# An antibody Fv against a Bacteroides sorting-domain protein

## The starting design and how it sits

We start with an antibody Fv modeled against a Por secretion system C-terminal sorting domain-containing protein from Bacteroides.

Starting design: VH: QVQLVQSGAEVKKPGASVKVSCKAFGYTFTDNFIHWVRQAPGQGLEWVGWIIINFGVARYAQKFQGRVTMTRDTSISTAYMELSRLRSDDTAVYYCARFNKDLEGAFDSWGQGTMVTVSS VL: DIQMTQSPSSVSASVGDRVTIACQASQYIDKYYNWYQQRPGKAPQLLIYKASSLHSGVPSRFSGSGSGTDFTLTINSLQPEDFATYYCQQNAQLPSTFGGGTKLEIK

Target: MEEHKSVTVKVDKAAGKIYVDGVLPNATLCLYHIRGKVVEVKQTQEESASFDLPCAGEYVLVVTHALSAPVVKQLVIE

Every structure here is computed, and every verdict on binding is a prediction drawn from the modeled interface, with nothing measured. HC and LC mark the binder's heavy and light chains, and numbering runs sequentially along each chain.

The Fv covers two neighboring patches. On the target's strands and nearby Pro70, HC Trp50, Phe55, Val57 and Arg59 lie across a largely nonpolar surface, while HC Phe33 rests against target Tyr32. At the target loop from Ile34 to Lys37, HC Phe99, LC Tyr32 and LC Asn91 surround target Arg35, which forms a salt bridge with HC Glu104.

## The heavy chain at target Tyr32 and the basic loop

Our first variant, HC Phe33Leu, is a poorer predicted binder than the start. Leucine keeps the hydrophobic character but gives up the ring that lies against target Tyr32. The variant cannot be placed reliably, so we cannot see what replaces that contact.

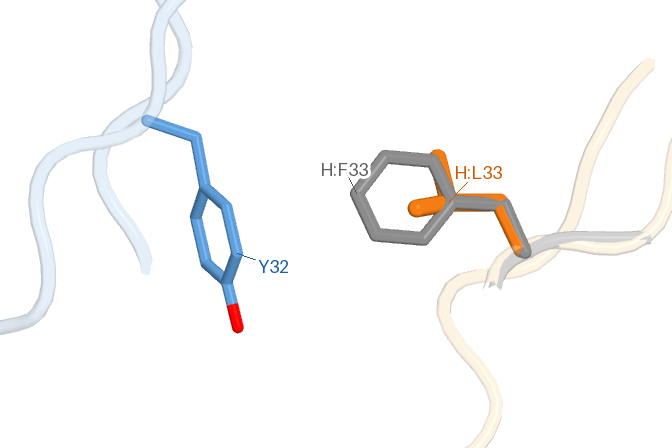
HC Phe33Leu is overlaid on the earlier pose beside target Tyr32, with the old side chain gray, the new one orange and the target blue. Throughout, dashed lines are the polar contacts of just the one model drawn; only those that persist from model to model count as bonds in the text.

Pairing HC Phe33Leu with HC Glu104Lys is also expected to hurt. Besides removing the ring, it puts a positive charge where glutamate paired with target Arg35. Repulsion is plausible, but the pose is uncertain and the leucine is already unfavorable alone.

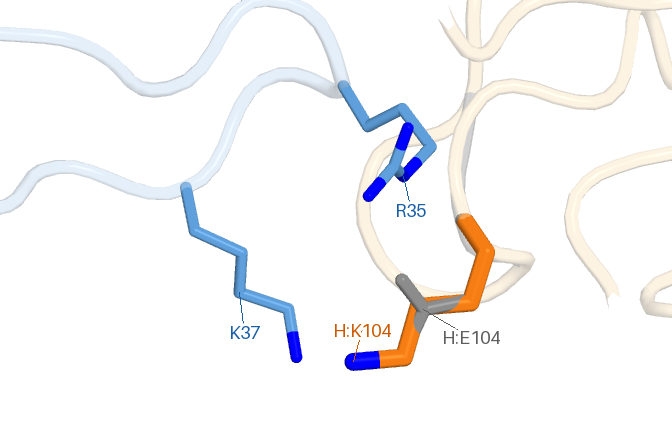
HC Glu104Lys is overlaid on the earlier pose near target Arg35 and Lys37.

HC Lys101Asp gives a poorer predicted binder. The lysine lies against target Gly36, and the shorter aspartate may not reach it, although we have no dependable pose to check. An acid near a basic loop is not automatically favored.

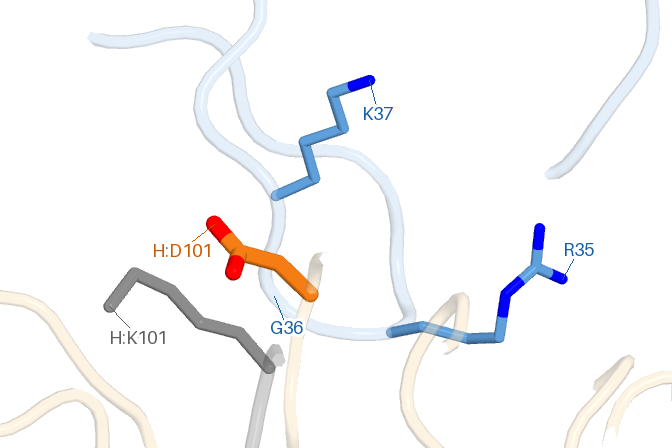
HC Lys101Asp appears with target Arg35, Gly36 and Lys37.

Next, HC Phe33Asp is expected to hurt. A small charged group replaces the aromatic partner of target Tyr32, and no clear binding arrangement emerges. This design may depend on the ring's contact.

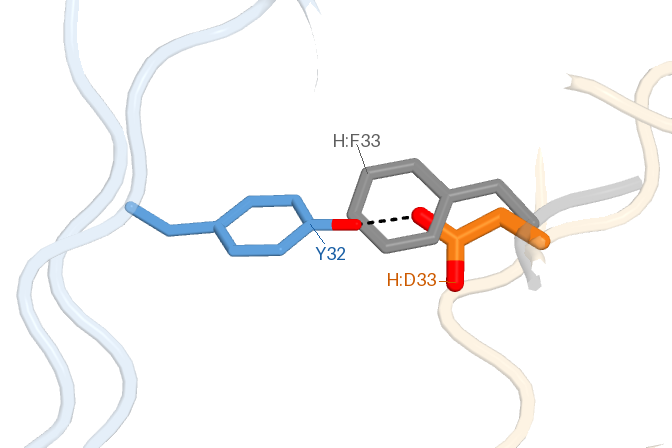
HC Phe33Asp is shown beside target Tyr32.

## Both chains around target Ile34 and Arg35

LC Ser96Arg makes a better predicted binder and becomes the running best. The serine, in CDR-L3, has no consistent partner, whereas arginine reaches the backbone of target Ile34 and makes a hydrogen bond. HC Glu104 also gains a salt bridge to target Lys37. A long hydrogen-bond donor seems to span a gap that serine cannot.

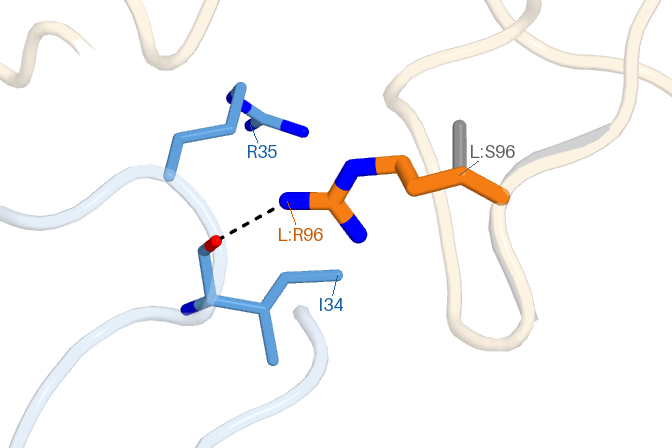
LC Ser96Arg appears with target Ile34 and Arg35.

From there, HC Lys101Asp with LC Arg96Glu is expected to hurt badly. The lysine touching target Gly36 goes, and glutamate cannot donate arginine's hydrogen bond to target Ile34. Either loss could matter, and the modeled complex is too uncertain to say more.

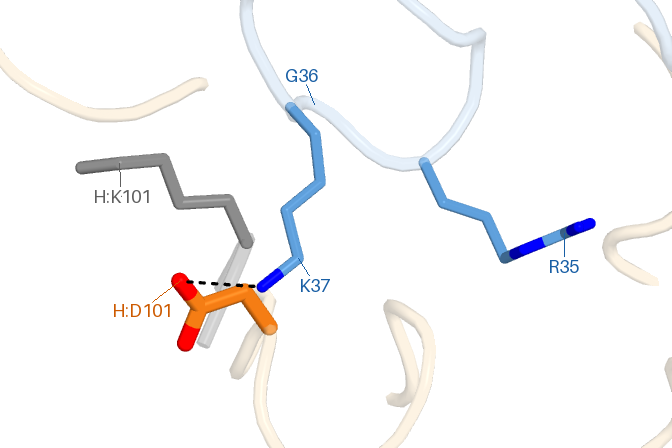
HC Lys101Asp is drawn near target Arg35, Gly36 and Lys37.

Combining HC Gly105Gln with LC Arg96Trp gives a far poorer predicted binder. In the running best, the glycine makes a backbone-to-backbone hydrogen bond with target Arg35. A side chain might crowd that approach, and tryptophan may not reproduce arginine's bond to target Ile34, but there is no trustworthy pose to test either idea.

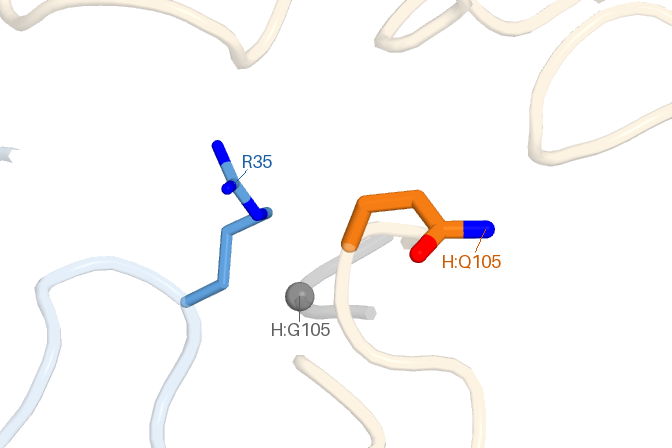
HC Gly105Gln is shown beside target Arg35.

LC Tyr32Gln is expected to hurt. Glutamine stays against target Arg35, as tyrosine does, and even adds a hydrogen bond. However, HC Glu104 loses its bridge to target Lys37, and LC Leu94 loses its contact with target Ile34 and its backbone hydrogen bond to target Glu58. Those losses apparently outweigh the local gain.

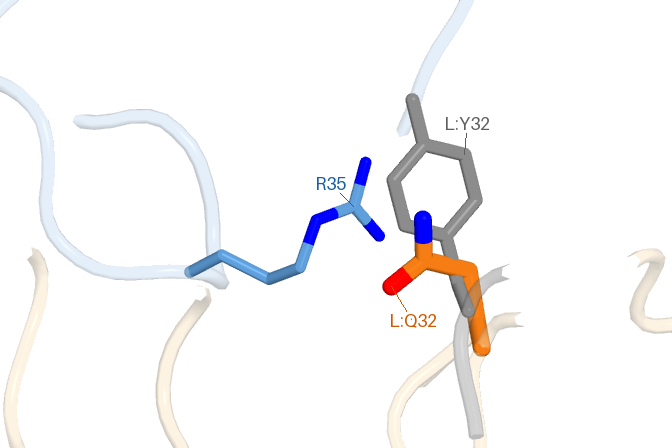
LC Tyr32Gln appears with target Arg35.

## Across the target's strands and loop

With HC Phe33Asp and HC Gly105Tyr together, we get a much poorer predicted binder. A ring leaves target Tyr32, and another appears where glycine bonds to the backbone of target Arg35. Crowding is possible, though the placement is unresolved and this pair alone cannot assign blame.

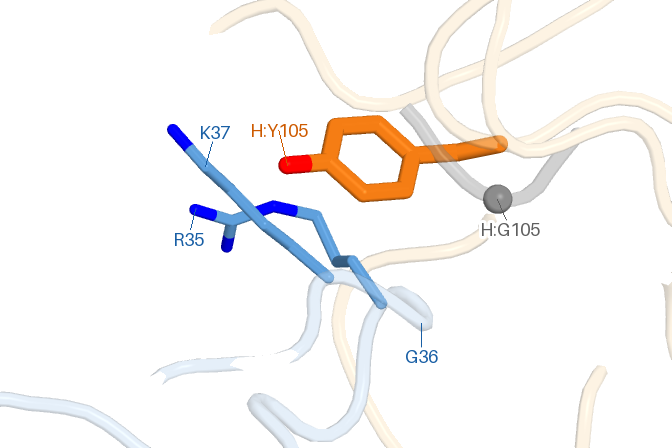
HC Gly105Tyr is drawn with target Arg35, Gly36 and Lys37.

HC Arg59Tyr plus LC Arg96Gly is expected to hurt. HC position 59 trades contact with target Val72 for a hydrogen bond to target Gln74, and HC Phe33 picks up target Gly36. Meanwhile, LC position 96 loses its bond to target Ile34, a plausible cost that we cannot separate from the tyrosine's effect.

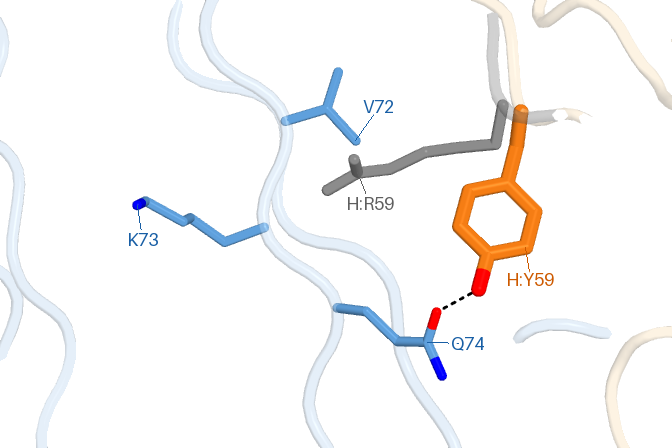
HC Arg59Tyr is shown with target Val72, Lys73 and Gln74.

HC Phe99Tyr with HC Gly105Ala yields a far poorer predicted binder. The phenylalanine fits against target Ile34, Arg35 and Gly36, and the glycine bonds to the same loop. Adding only a hydroxyl and a methyl leaves no credible pose, which suggests tight space at one or both positions.

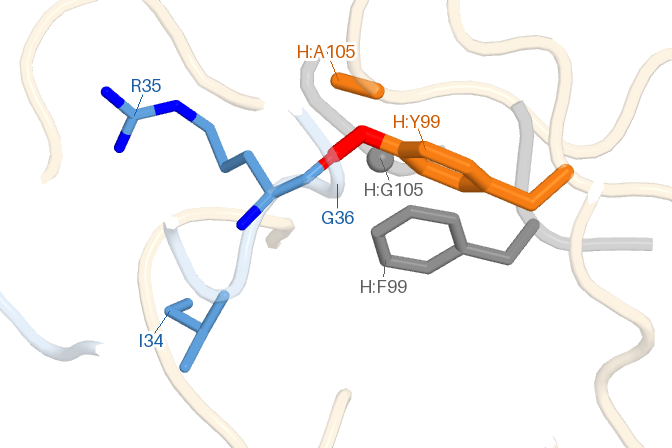
HC Phe99Tyr and HC Gly105Ala appear with target Ile34, Arg35 and Gly36.

LC Asn91Asp is expected to hurt greatly. The asparagine lies against target Arg35 and hydrogen-bonds to it through its own backbone. Aspartate could in principle do both and add an attractive charge, yet the variant finds no settled position. The contacts do not explain this result.

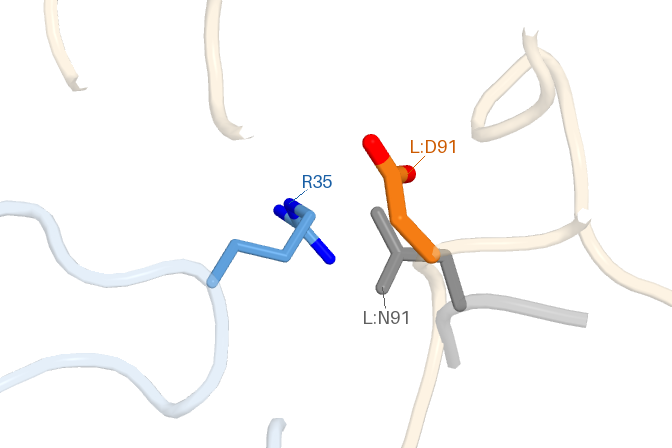
LC Asn91Asp is drawn beside target Arg35.

Now HC Phe33Asp, alone on the running best, is expected to help, and we carry it forward. Aspartate only grazes target Tyr32, where the ring made firm contact. HC Phe99 also loses target Gly36, and HC Glu104 its bridge to target Lys37, so the contacts do not account for the gain. This same mutation is unfavorable before LC Arg96 is present, which shows how much context matters. The result also points to HC Gly105Tyr as the liability in the earlier pair.

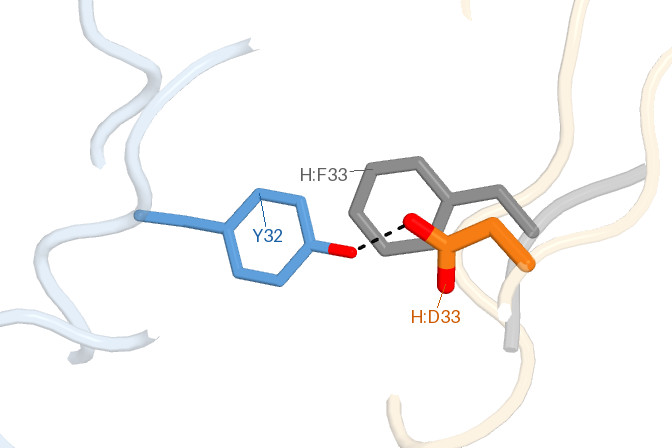
HC Phe33Asp appears next to target Tyr32.

HC Phe55Leu with HC Phe99Gln produces a far better predicted binder, and both join the running best. Leucine keeps target Cys30 and Val62 while exchanging target Thr64 for target Tyr32. Glutamine stays against target Arg35 and adds hydrogen bonds to the backbone of target Ile34 and Arg35, while HC Trp50 gains contact with target Ile34. The amide may satisfy backbone groups that a phenyl ring cannot, but the credit belongs to the pair.

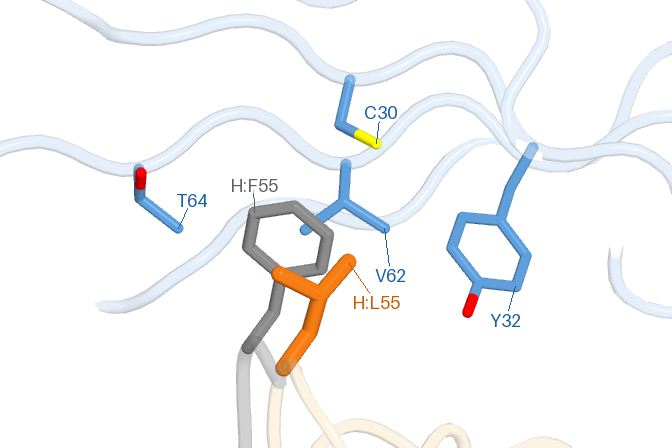
HC Phe55Leu is shown among target Cys30, Tyr32, Val62 and Thr64.

## CDR-H3 and the light-chain rim

HC Gln99His with HC Gly105Gln is expected to hurt severely. The more rigid histidine may miss glutamine's bonds to the target loop, and a side chain replaces the glycine that now just brushes target Arg35. Without a reliable structure, either could be responsible.

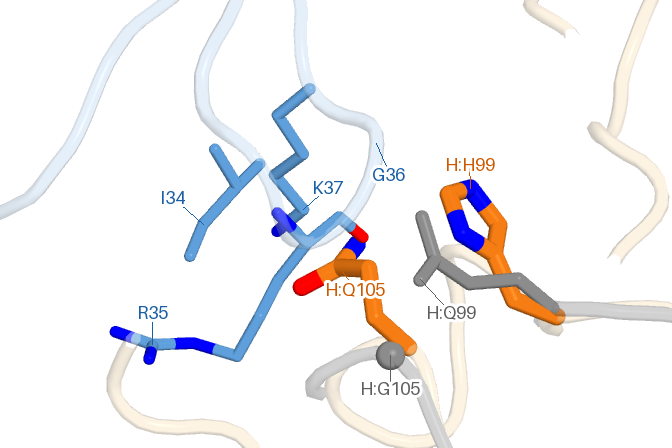
HC Gln99His and HC Gly105Gln are overlaid on the earlier pose with target Ile34, Arg35, Gly36 and Lys37.

LC Ala92Ser leaves predicted binding about the same, so alanine stays. Both residues only skim target Ile34, Arg35 and Glu58, and the hydroxyl appears to find no partner there.

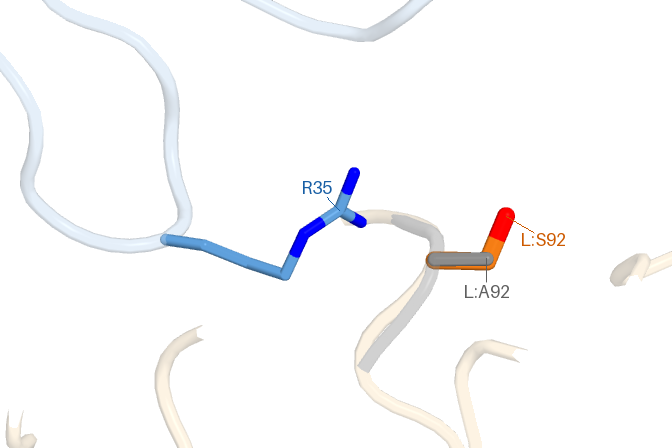
LC Ala92Ser is drawn near target Arg35.

LC Tyr33Leu is expected to make little difference and is not kept. Neither side chain consistently touches the target. Neighboring LC Tyr32 gains a hydrogen bond to target Arg35, with no clear benefit.

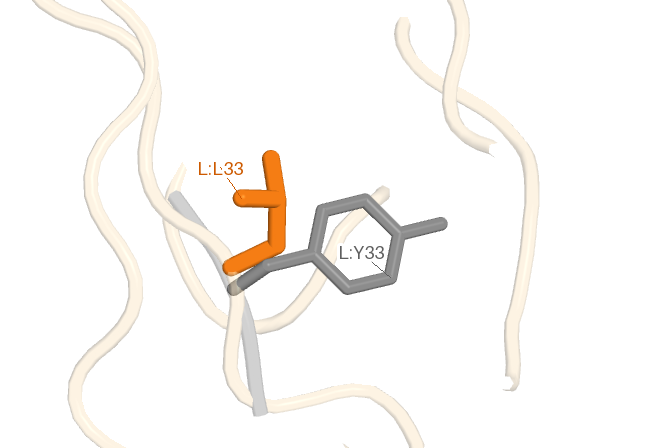
LC Tyr33Leu is shown with no target residue close enough to draw.

## The whole interface

The overall best carries LC Ser96Arg with HC Phe33Asp, Phe55Leu and Phe99Gln. It is a far better predicted binder than the start, and its interface is modeled with confidence.

Final design: VH: QVQLVQSGAEVKKPGASVKVSCKAFGYTFTDNDIHWVRQAPGQGLEWVGWIIINLGVARYAQKFQGRVTMTRDTSISTAYMELSRLRSDDTAVYYCARQNKDLEGAFDSWGQGTMVTVSS VL: DIQMTQSPSSVSASVGDRVTIACQASQYIDKYYNWYQQRPGKAPQLLIYKASSLHSGVPSRFSGSGSGTDFTLTINSLQPEDFATYYCQQNAQLPRTFGGGTKLEIK

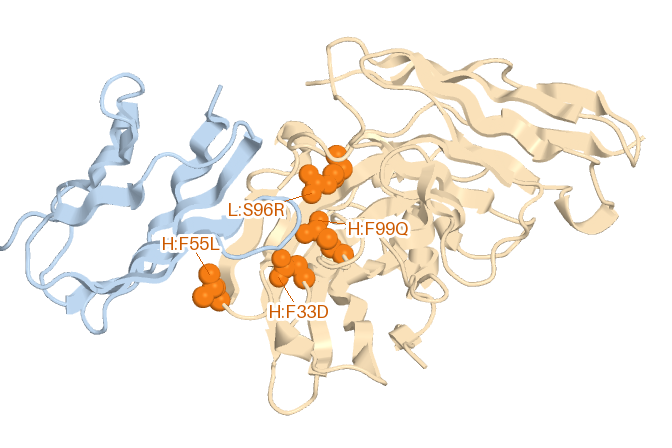
The final complex shows the target in pale blue and the binder in pale orange, with side chains that differ from the start as orange spheres.

So what does this target want? Over its strands, the predictions favor nonpolar cover from HC Trp50, Ile52, Leu55 and Val57, with HC Arg59 reaching target Val72 and Gln74. At its loop, they favor long hydrogen-bonding side chains, LC Arg96 and HC Gln99, that reach the backbone, although the glutamine's gain is seen only together with HC Leu55. LC Tyr32 and neutral LC Asn91 flank target Arg35, hydrophobic LC Leu94 covers target Ile34, and the long HC Lys101 lies against target Gly36.

The predictions disfavor aspartate at LC 91 or HC 101, despite the basic loop nearby, and favor it at HC 33 only with LC Arg96 present. They also favor keeping LC Arg96 and HC Gly105: every variant replacing either is a poorer predicted binder, though each carries a second mutation.